# Tuning a nanobody against RsfS

The target is ribosomal silencing factor RsfS from Bacillota: MENVKLDLVKKMIDEKKGENISVYDVSTTSPICSFIVIATIMNGRQGKAIADELQIIQEKLNERVKHLEGTEKDNWILIDLGDIIVHLFTQEERNRVNLDELIERVHKND

The starting nanobody, numbered sequentially along its chain, is: DVQLVESGGGLVQPGGSLRLSCAASESISNVLLMAWYRQGPGEQRELVAVIYLSGITFYADSVKGRFTISRDNAKNMVYLLMSNLRPEDTAVYYCNRNLRGPWGQGTQVTVSS

This is the structural model for those sequences.
Amino acid sequence: MENVKLDLVKKMIDEKKGENISVYDVSTTSPICSFIVIATIMNGRQGKAIADELQIIQEKLNERVKHLEGTEKDNWILIDLGDIIVHLFTQEERNRVNLDELIERVHKND
Amino acid sequence: DVQLVESGGGLVQPGGSLRLSCAASESISNVLLMAWYRQGPGEQRELVAVIYLSGITFYADSVKGRFTISRDNAKNMVYLLMSNLRPEDTAVYYCNRNLRGPWGQGTQVTVSS
Repeated sequence: MENVKLDLVKKMIDEKKGENISVYDVSTTSPICSFIVIATIMNGRQGKAIADELQIIQEKLNERVKHLEGTEKDNWILIDLGDIIVHLFTQEERNRVNLDELIERVHKND
Repeated sequence: DVQLVESGGGLVQPGGSLRLSCAASESISNVLLMAWYRQGPGEQRELVAVIYLSGITFYADSVKGRFTISRDNAKNMVYLLMSNLRPEDTAVYYCNRNLRGPWGQGTQVTVSS
């Protein structure tokens, strides 16, 4: 099933040079959240820029960004878009935390 | 910054159970993700379990089916119910959000006969 919002989110992350985008369909474990997206950023400044653009996308869809956690100084930024949750990690932090592995065992879709 | 105080650790035999608690100094009702981490001797901290505000949970493969993370936002508490404990679960356990703020002292869990 195609998801227009998910496609916009993935496209924006790619346009802002986020890399290694992983998408996990979690709709079977939550009635509210459908996808968790994890991407690699070079630094917190890039991550904050991506987060700001995602807020703009959310506003254009007449939806509110519920929460942004992290700043331009952080290696892990978390954006709650409601039905999509986005994690932005630097490569080193992504490897250390390895949230991908925790989620991958449950569902991997794309 | 939010202070997080871990408790509930101790010495337990293999196959035993413990319930860890994490008390937050501020409301966690708006904190999207809370997590438990652990650090064994001479090792890096590793992610053990996460719980999102929505109630979604994920677990490291090594603890899946044995550990349950939960949160009580009204009491500003996060819990880790550990069952069927094994010696490899021996570690200092830490509660935190997405790696923000200073880490607490943690709570030691030792699984030994």

All structures and outcomes here are computed, not measured, and real binding may differ.

## Variant 1

The binder's Leu33 (CDR1) rests on target Trp76 and Leu78, while its Ser54 (CDR2) grazes target Ser30. Would you expect p.Leu33Phe/p.Ser54Thr to give a stronger or weaker binder?

Result: Much weaker, in prediction. Phe33 keeps Trp76 but trades Leu78 for target His87 and Leu99, and Thr54 finds no steady partner. The ring may be too bulky here.

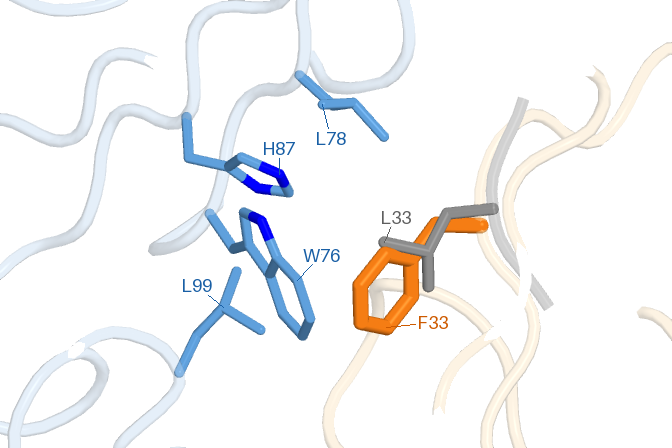
Substitution p.Leu33Phe (old side chain gray, new orange) with target Trp76, Leu78, His87 and Leu99 (blue). These views use one predicted model apiece and draw its polar contacts as dashes; the text counts only contacts that most of the models share.

## Variant 2

Binder Val31 (CDR1) brushes target Glu69, and binder Ile56 (CDR2) lies against target Ser30 and Cys33. Does p.Val31Glu/p.Ile56Asn make the association less stable?

Result: Yes, predicted stability falls. Asn56 hydrogen-bonds to Ser30, but Glu31 makes no lasting contact, and binder Leu32 loses its backbone hydrogen bond to Glu69. Repulsion between the glutamates may contribute.

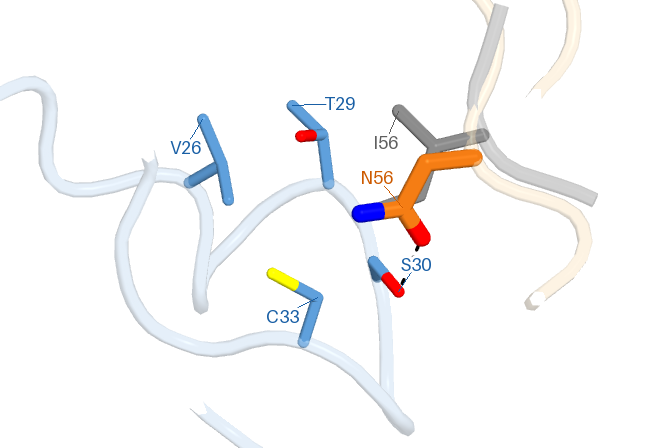
Substitution p.Ile56Asn with target Ser30 and Cys33.

## Variant 3

Besides that backbone bond, binder Leu32 (CDR1) contacts target Leu78, Asp80 and Ile85. Binder Val50 (CDR2) touches target Leu99. Can you tell whether p.Leu32Asp/p.Val50Ser tends to improve or spoil binding?

Result: It badly spoils predicted binding, leaving no reliable placement. Both hydrophobic side chains become polar, and Asp32 would probably be repelled by Glu69 and Asp80.

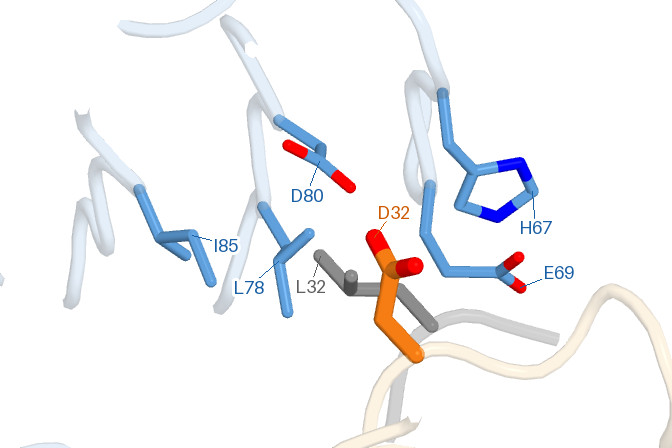
Substitution p.Leu32Asp with target Glu69, Leu78, Asp80 and Ile85.

## Variant 4

In the binder's CDR2, Tyr52 sits against target Ile36, Ile85 and His87, hydrogen-bonding to the histidine. Binder Phe58 covers target Val26, Ile36, Leu102, Ile103 and Val106. How would you summarise the consequence of p.Tyr52Ile/p.Phe58Ile?

Result: Greatly reduced binding is predicted, with an uncertain arrangement. Isoleucine is hydrophobic too, but probably cannot fill the space of these rings.

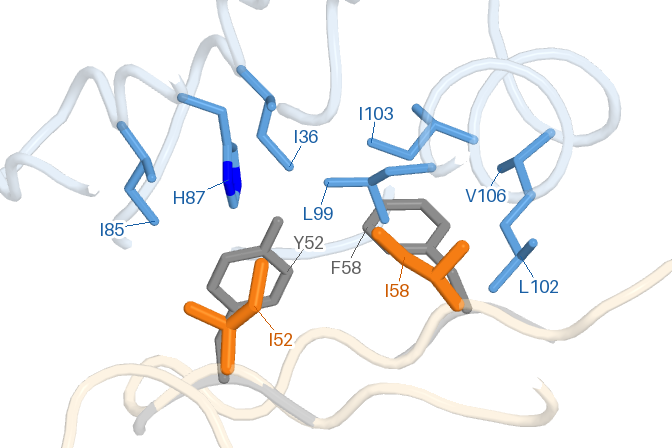
Substitutions p.Tyr52Ile/p.Phe58Ile, overlaid on the working design's pose, with target Ile36, His87 and Leu102.

## Variant 5

Binder Tyr52 hydrogen-bonds to target His87, whereas binder Tyr59 (CDR2) only skims target Leu102. Would p.Tyr52Phe/p.Tyr59Asp make a stronger or weaker binder?

Result: Far weaker, as modelled, with no trustworthy pose. Phe52 lacks the hydroxyl for that bond, though a new charge near Leu102 could also be responsible.

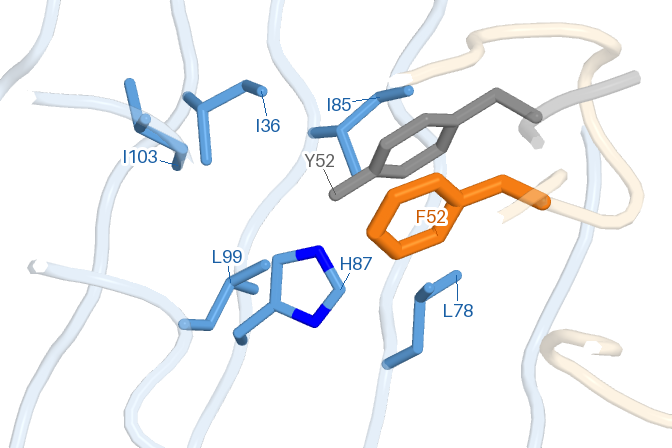
Substitution p.Tyr52Phe with target Ile36, Ile85 and His87.

## Variant 6

Binder Ile56 meets target Ser30 and Cys33, and binder Phe58 spans the hydrophobic patch from target Val26 to Val106. Does p.Ile56Phe/p.Phe58Leu destabilise the association?

Result: Yes, the computed association is less stable. Phe56 reaches target Val26, Thr29, Ser30 and Ile36, but Leu58 keeps only Leu102 and Ile103, and binder Val50 leaves target Leu99. The relocated ring apparently cannot compensate.

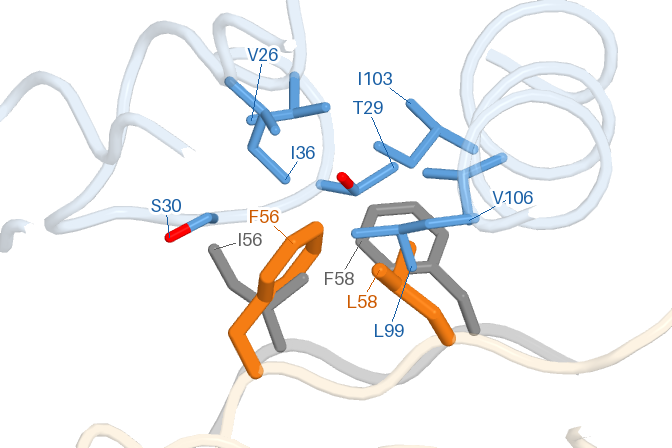
Substitutions p.Ile56Phe/p.Phe58Leu with target Val26, Thr29, Ile36 and Ile103.

## Variant 7

Binder Leu32 touches target Glu69, Leu78, Asp80 and Ile85, and binder Ile56 touches target Ser30 and Cys33. Does p.Leu32Ile/p.Ile56Ser tend to improve or spoil binding?

Result: It is predicted to spoil it severely. Ile32 gains target His67 but loses Ile85 and the Glu69 bond, and binder Asn30 loses its backbone bond to His67. Ser56 hydrogen-bonds to Ser30 and binder Arg100 pairs with Glu69, seemingly too little to offset CDR1's losses.

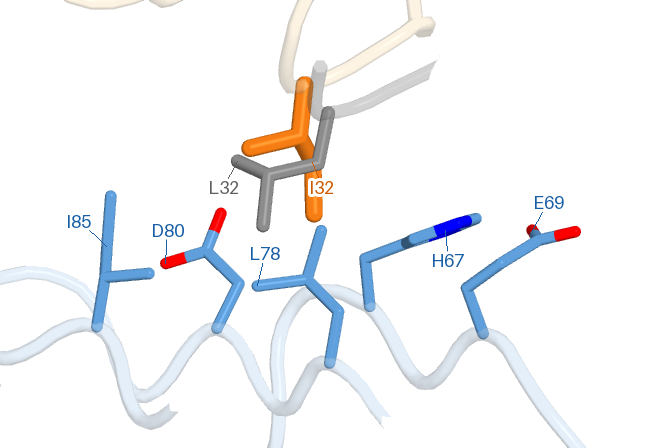
Substitution p.Leu32Ile with target His67, Glu69, Leu78 and Asp80.

## Variant 8

Binder Phe58 occupies its hydrophobic patch, and the binder's Leu99 (CDR3) leans on target Trp76, Glu93 and Val97. What does p.Phe58Arg/p.Leu99Ile mean for binding?

Result: Predicted binding is sharply reduced, and the pose is unresolved. Burying arginine's charge among hydrophobic residues is a plausible cause, although Ile99 may contribute.

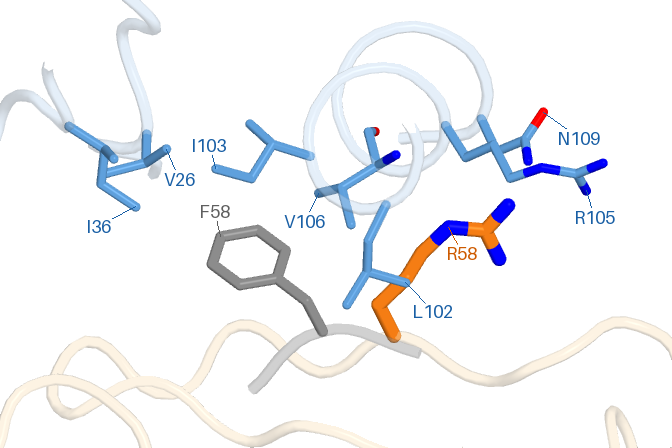
Substitution p.Phe58Arg with target Val26, Ile36, Leu102 and Ile103.

## Variant 9

Binder Asn98 (CDR3) lies against target Trp76 and hydrogen-bonds to its backbone, while binder Phe58 covers the patch around target Ile103. Would you call p.Phe58Ile/p.Asn98Met stronger or weaker?

Result: Much weaker, by prediction. Met98 touches target Glu69, Trp76 and Leu78 without the hydrogen bond. Ile58 retains only Leu102 and Ile103, and binder Leu47 and Val50 leave target Leu99, suggesting that the hydrophobic face loosens.

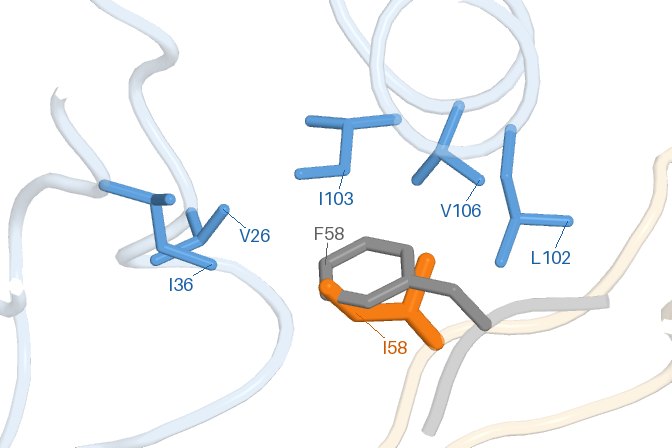
Substitution p.Phe58Ile with target Val26, Ile36, Leu102 and Ile103.

## Variant 10

Binder Leu32 sits between target Glu69 and Asp80, and binder Tyr52 bonds to target His87. Does p.Leu32Glu/p.Tyr52Phe make the complex less stable?

Result: Yes, far less in the model, which settles on no dependable pose. An acid among acids and a missing hydroxyl could each explain this.

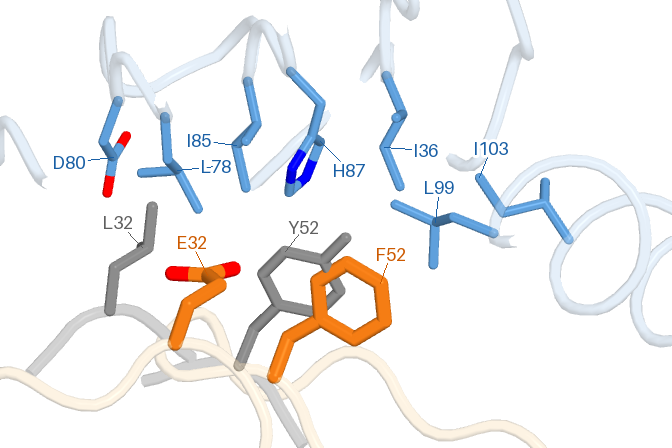
Substitutions p.Leu32Glu/p.Tyr52Phe with target Asp80, Ile85 and His87.

## Variant 11

Binder Ile56 rests on the target loop carrying Ser30 and Cys33, and binder Phe58 on the neighbouring hydrophobic patch. Would you say p.Ile56Tyr/p.Phe58Val improves or spoils binding?

Result: It greatly spoils predicted binding, and the placement is uncertain. Valine probably leaves a gap that Tyr56 cannot fill.

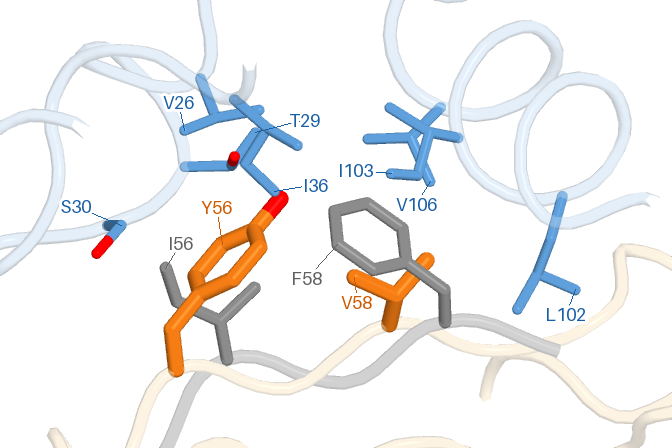
Substitutions p.Ile56Tyr/p.Phe58Val with target Val26, Ser30, Ile36 and Ile103.

## Variant 12

Binder Arg97 (CDR3) forms a salt bridge with target Glu69, and binder Phe58 reaches from target Val26 to Val106. How would you sum up p.Phe58Tyr/p.Arg97Pro?

Result: Reduced binding is expected. Tyr58 keeps most of the patch, losing Val26 but hydrogen-bonding to target His107. Pro97 has no steady contact, binder Leu32 loses its Glu69 bond, and binder Ile56 leaves target Cys33. Releasing Glu69 may outweigh the new bond.

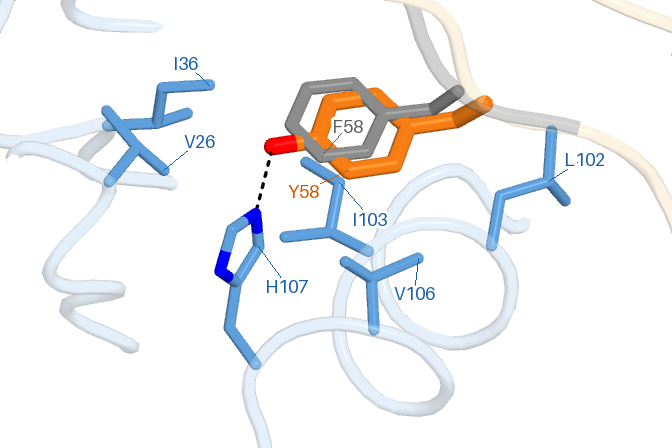
Substitution p.Phe58Tyr with target Ile36, Leu102, Val106 and His107.

## Variant 13

Binder Leu32 contacts target Leu78, Asp80 and Ile85, and binder Leu99 contacts target Trp76, Glu93 and Val97. Would p.Leu32His/p.Leu99Tyr bind more strongly or more weakly?

Result: More weakly, in prediction. His32 keeps the Glu69 backbone bond and exchanges Ile85 for target His67, while Tyr99 adds target Arg96. These contacts do not readily explain the decline.

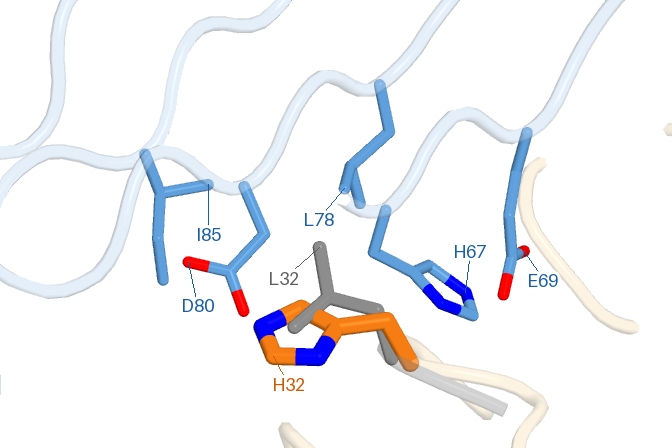
Substitution p.Leu32His with target His67, Glu69, Leu78 and Asp80.

## Variant 14

Binder Ser54 hardly meets target Ser30, and binder Leu99 lies against target Trp76, Glu93 and Val97. Does p.Ser54Ala/p.Leu99Gln make the association less stable?

Result: No, predicted stability rises, and this becomes the working design. Gln99 stays on Trp76 and hydrogen-bonds to target Arg96, while Ala54 has no steady partner. Binder Leu53 gains target His67 as binder Asn30 loses its bond there. A neutral amide may suit this partly charged surface, though neither substitution is tested alone.

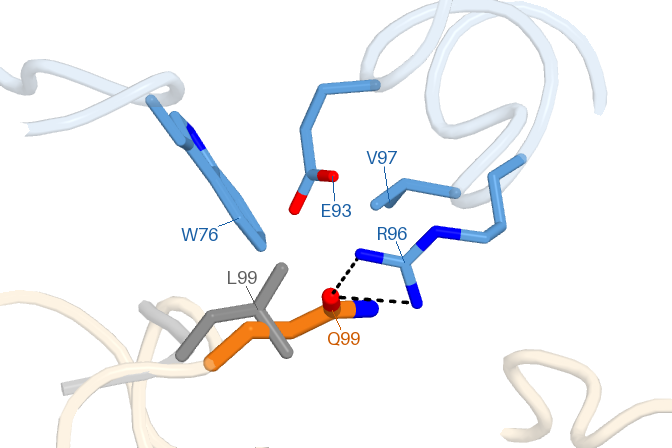
Substitution p.Leu99Gln with target Trp76, Glu93, Arg96 and Val97.

## Variant 15

In the working design, Asn98 bonds to the backbone of target Trp76, and Gln99 to target Arg96. Does p.Asn98Trp/p.Gln99Glu tend to improve or spoil binding?

Result: It spoils modelled binding considerably. Trp98 touches target Glu69, Gly70 and Trp76 without the bond. Glu99 forms a salt bridge with Arg96 but approaches target Glu93. Binder Leu33, Leu47 and Leu53 each lose a contact, so bulk or repulsion may be shifting the nanobody.

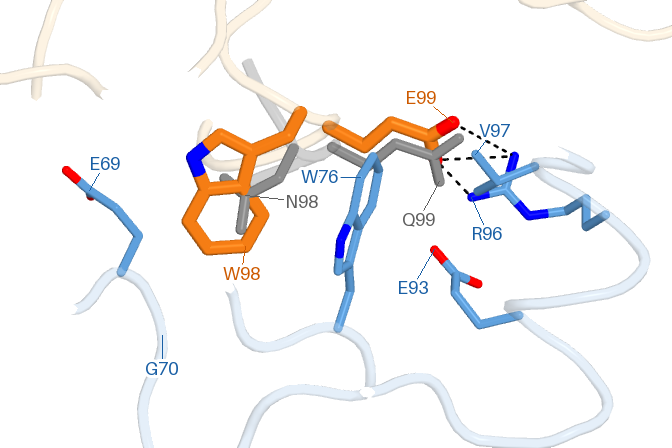
Substitutions p.Asn98Trp/p.Gln99Glu with target Glu69, Trp76, Glu93 and Arg96.

## Variant 16

Binder Leu32 bonds to target Glu69 and touches Leu78, Asp80 and Ile85, while binder Asn98 bonds to target Trp76. What is the consequence of p.Leu32Val/p.Asn98Asp?

Result: Enhanced binding is predicted, and both substitutions join the working design. Val32 keeps the backbone bond and nestles against target His67, Glu69 and Leu78. Asp98 loses its hydrogen bond and nears Glu69's like charge, yet touches Trp76 and Leu78. Binder Leu47 gains target Val97, binder Val50 gains target Leu102, and binder Gln99 bonds to Glu69's backbone. Compact side chains may allow closer seating.

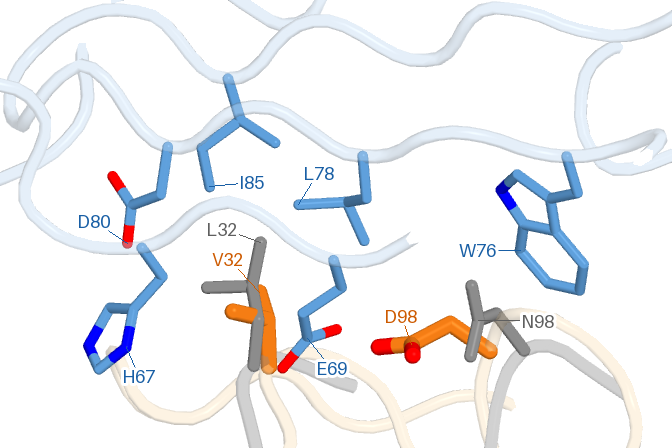
Substitutions p.Leu32Val/p.Asn98Asp with target His67, Glu69, Trp76 and Leu78.

## Variant 17

Binder Leu33 now rests on target Trp76, and binder Leu53 (CDR2) on target His67. Would p.Leu33Asn/p.Leu53Phe yield a stronger or weaker binder?

Result: Far weaker, as computed, with no convincing pose. Asparagine probably makes a poor partner for the tryptophan ring, and Phe53 may fit badly.

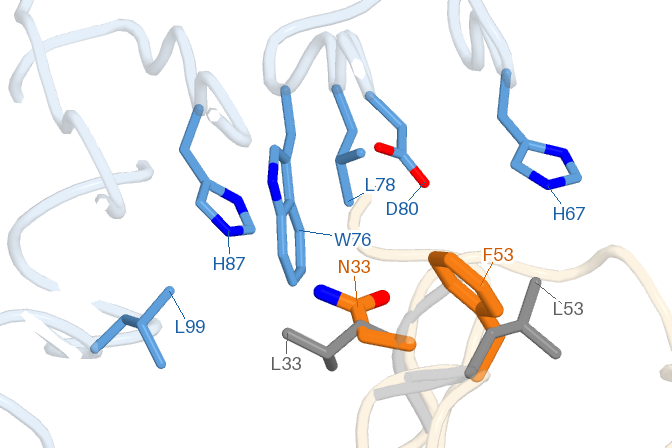
Substitutions p.Leu33Asn/p.Leu53Phe, overlaid on the working design's pose, with target His67 and Trp76.

## Variant 18

Binder Asn30 (CDR1) and Leu53 both touch target His67. Does p.Asn30Asp/p.Leu53Phe make the association less stable?

Result: Yes, predicted stability drops steeply. Asp30 makes a backbone hydrogen bond to His67, but Phe53 finds no steady contact. The bond from binder Gln99 to target Glu69 and the contact from binder Leu47 to target Val97 also vanish, perhaps undoing the closer seating.

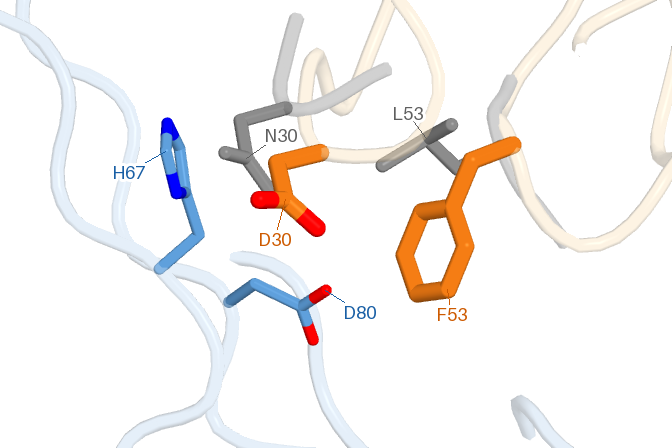
Substitutions p.Asn30Asp/p.Leu53Phe with target His67 and Asp80.

## What RsfS wants from a binder

The best design is variant 16, carrying p.Leu32Val/p.Ser54Ala/p.Asn98Asp/p.Leu99Gln. It has a confidently modelled interface and is predicted to bind far better than the starting nanobody.

Its sequence is: DVQLVESGGGLVQPGGSLRLSCAASESISNVVLMAWYRQGPGEQRELVAVIYLAGITFYADSVKGRFTISRDNAKNMVYLLMSNLRPEDTAVYYCNRDQRGPWGQGTQVTVSS

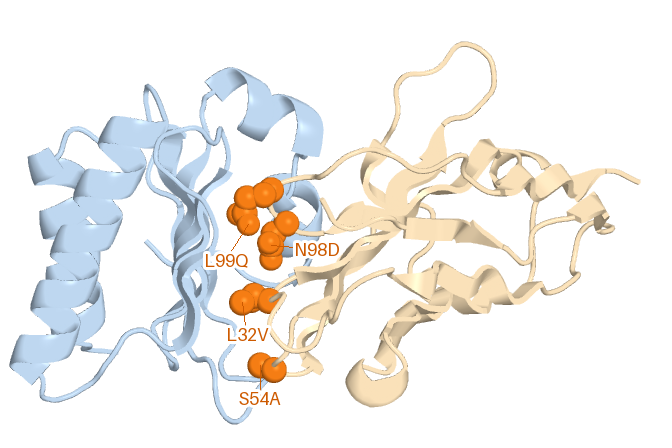
The final complex, with the target pale blue, the binder pale orange and substituted side chains as orange spheres.

The predictions favor two aromatic anchors on the binder: Phe58 over target Val26, Ile36, Leu102 and Ile103, and Tyr52 hydrogen-bonded to target His87. Aliphatic side chains support them, with framework Leu47 and CDR2 Val50 against target Leu99 and Leu102, Leu33 on target Trp76, Leu53 on target His67, and Ile56 on target Ser30 and Cys33.

Around target Glu69, they favor compact Val32 with its backbone bond, Arg97's salt bridge, small Asp98 and neutral Gln99, which ends up bonded to the backbones of target Glu69 and Trp76. Binder Arg100 adds a salt bridge to target Glu93.

They disfavor shrinking or charging binder position 58, removing the hydroxyl at 52, acids at 32, and extra bulk at 33, 53 or 98. Because every variant pairs two substitutions, these single-position preferences remain inferences.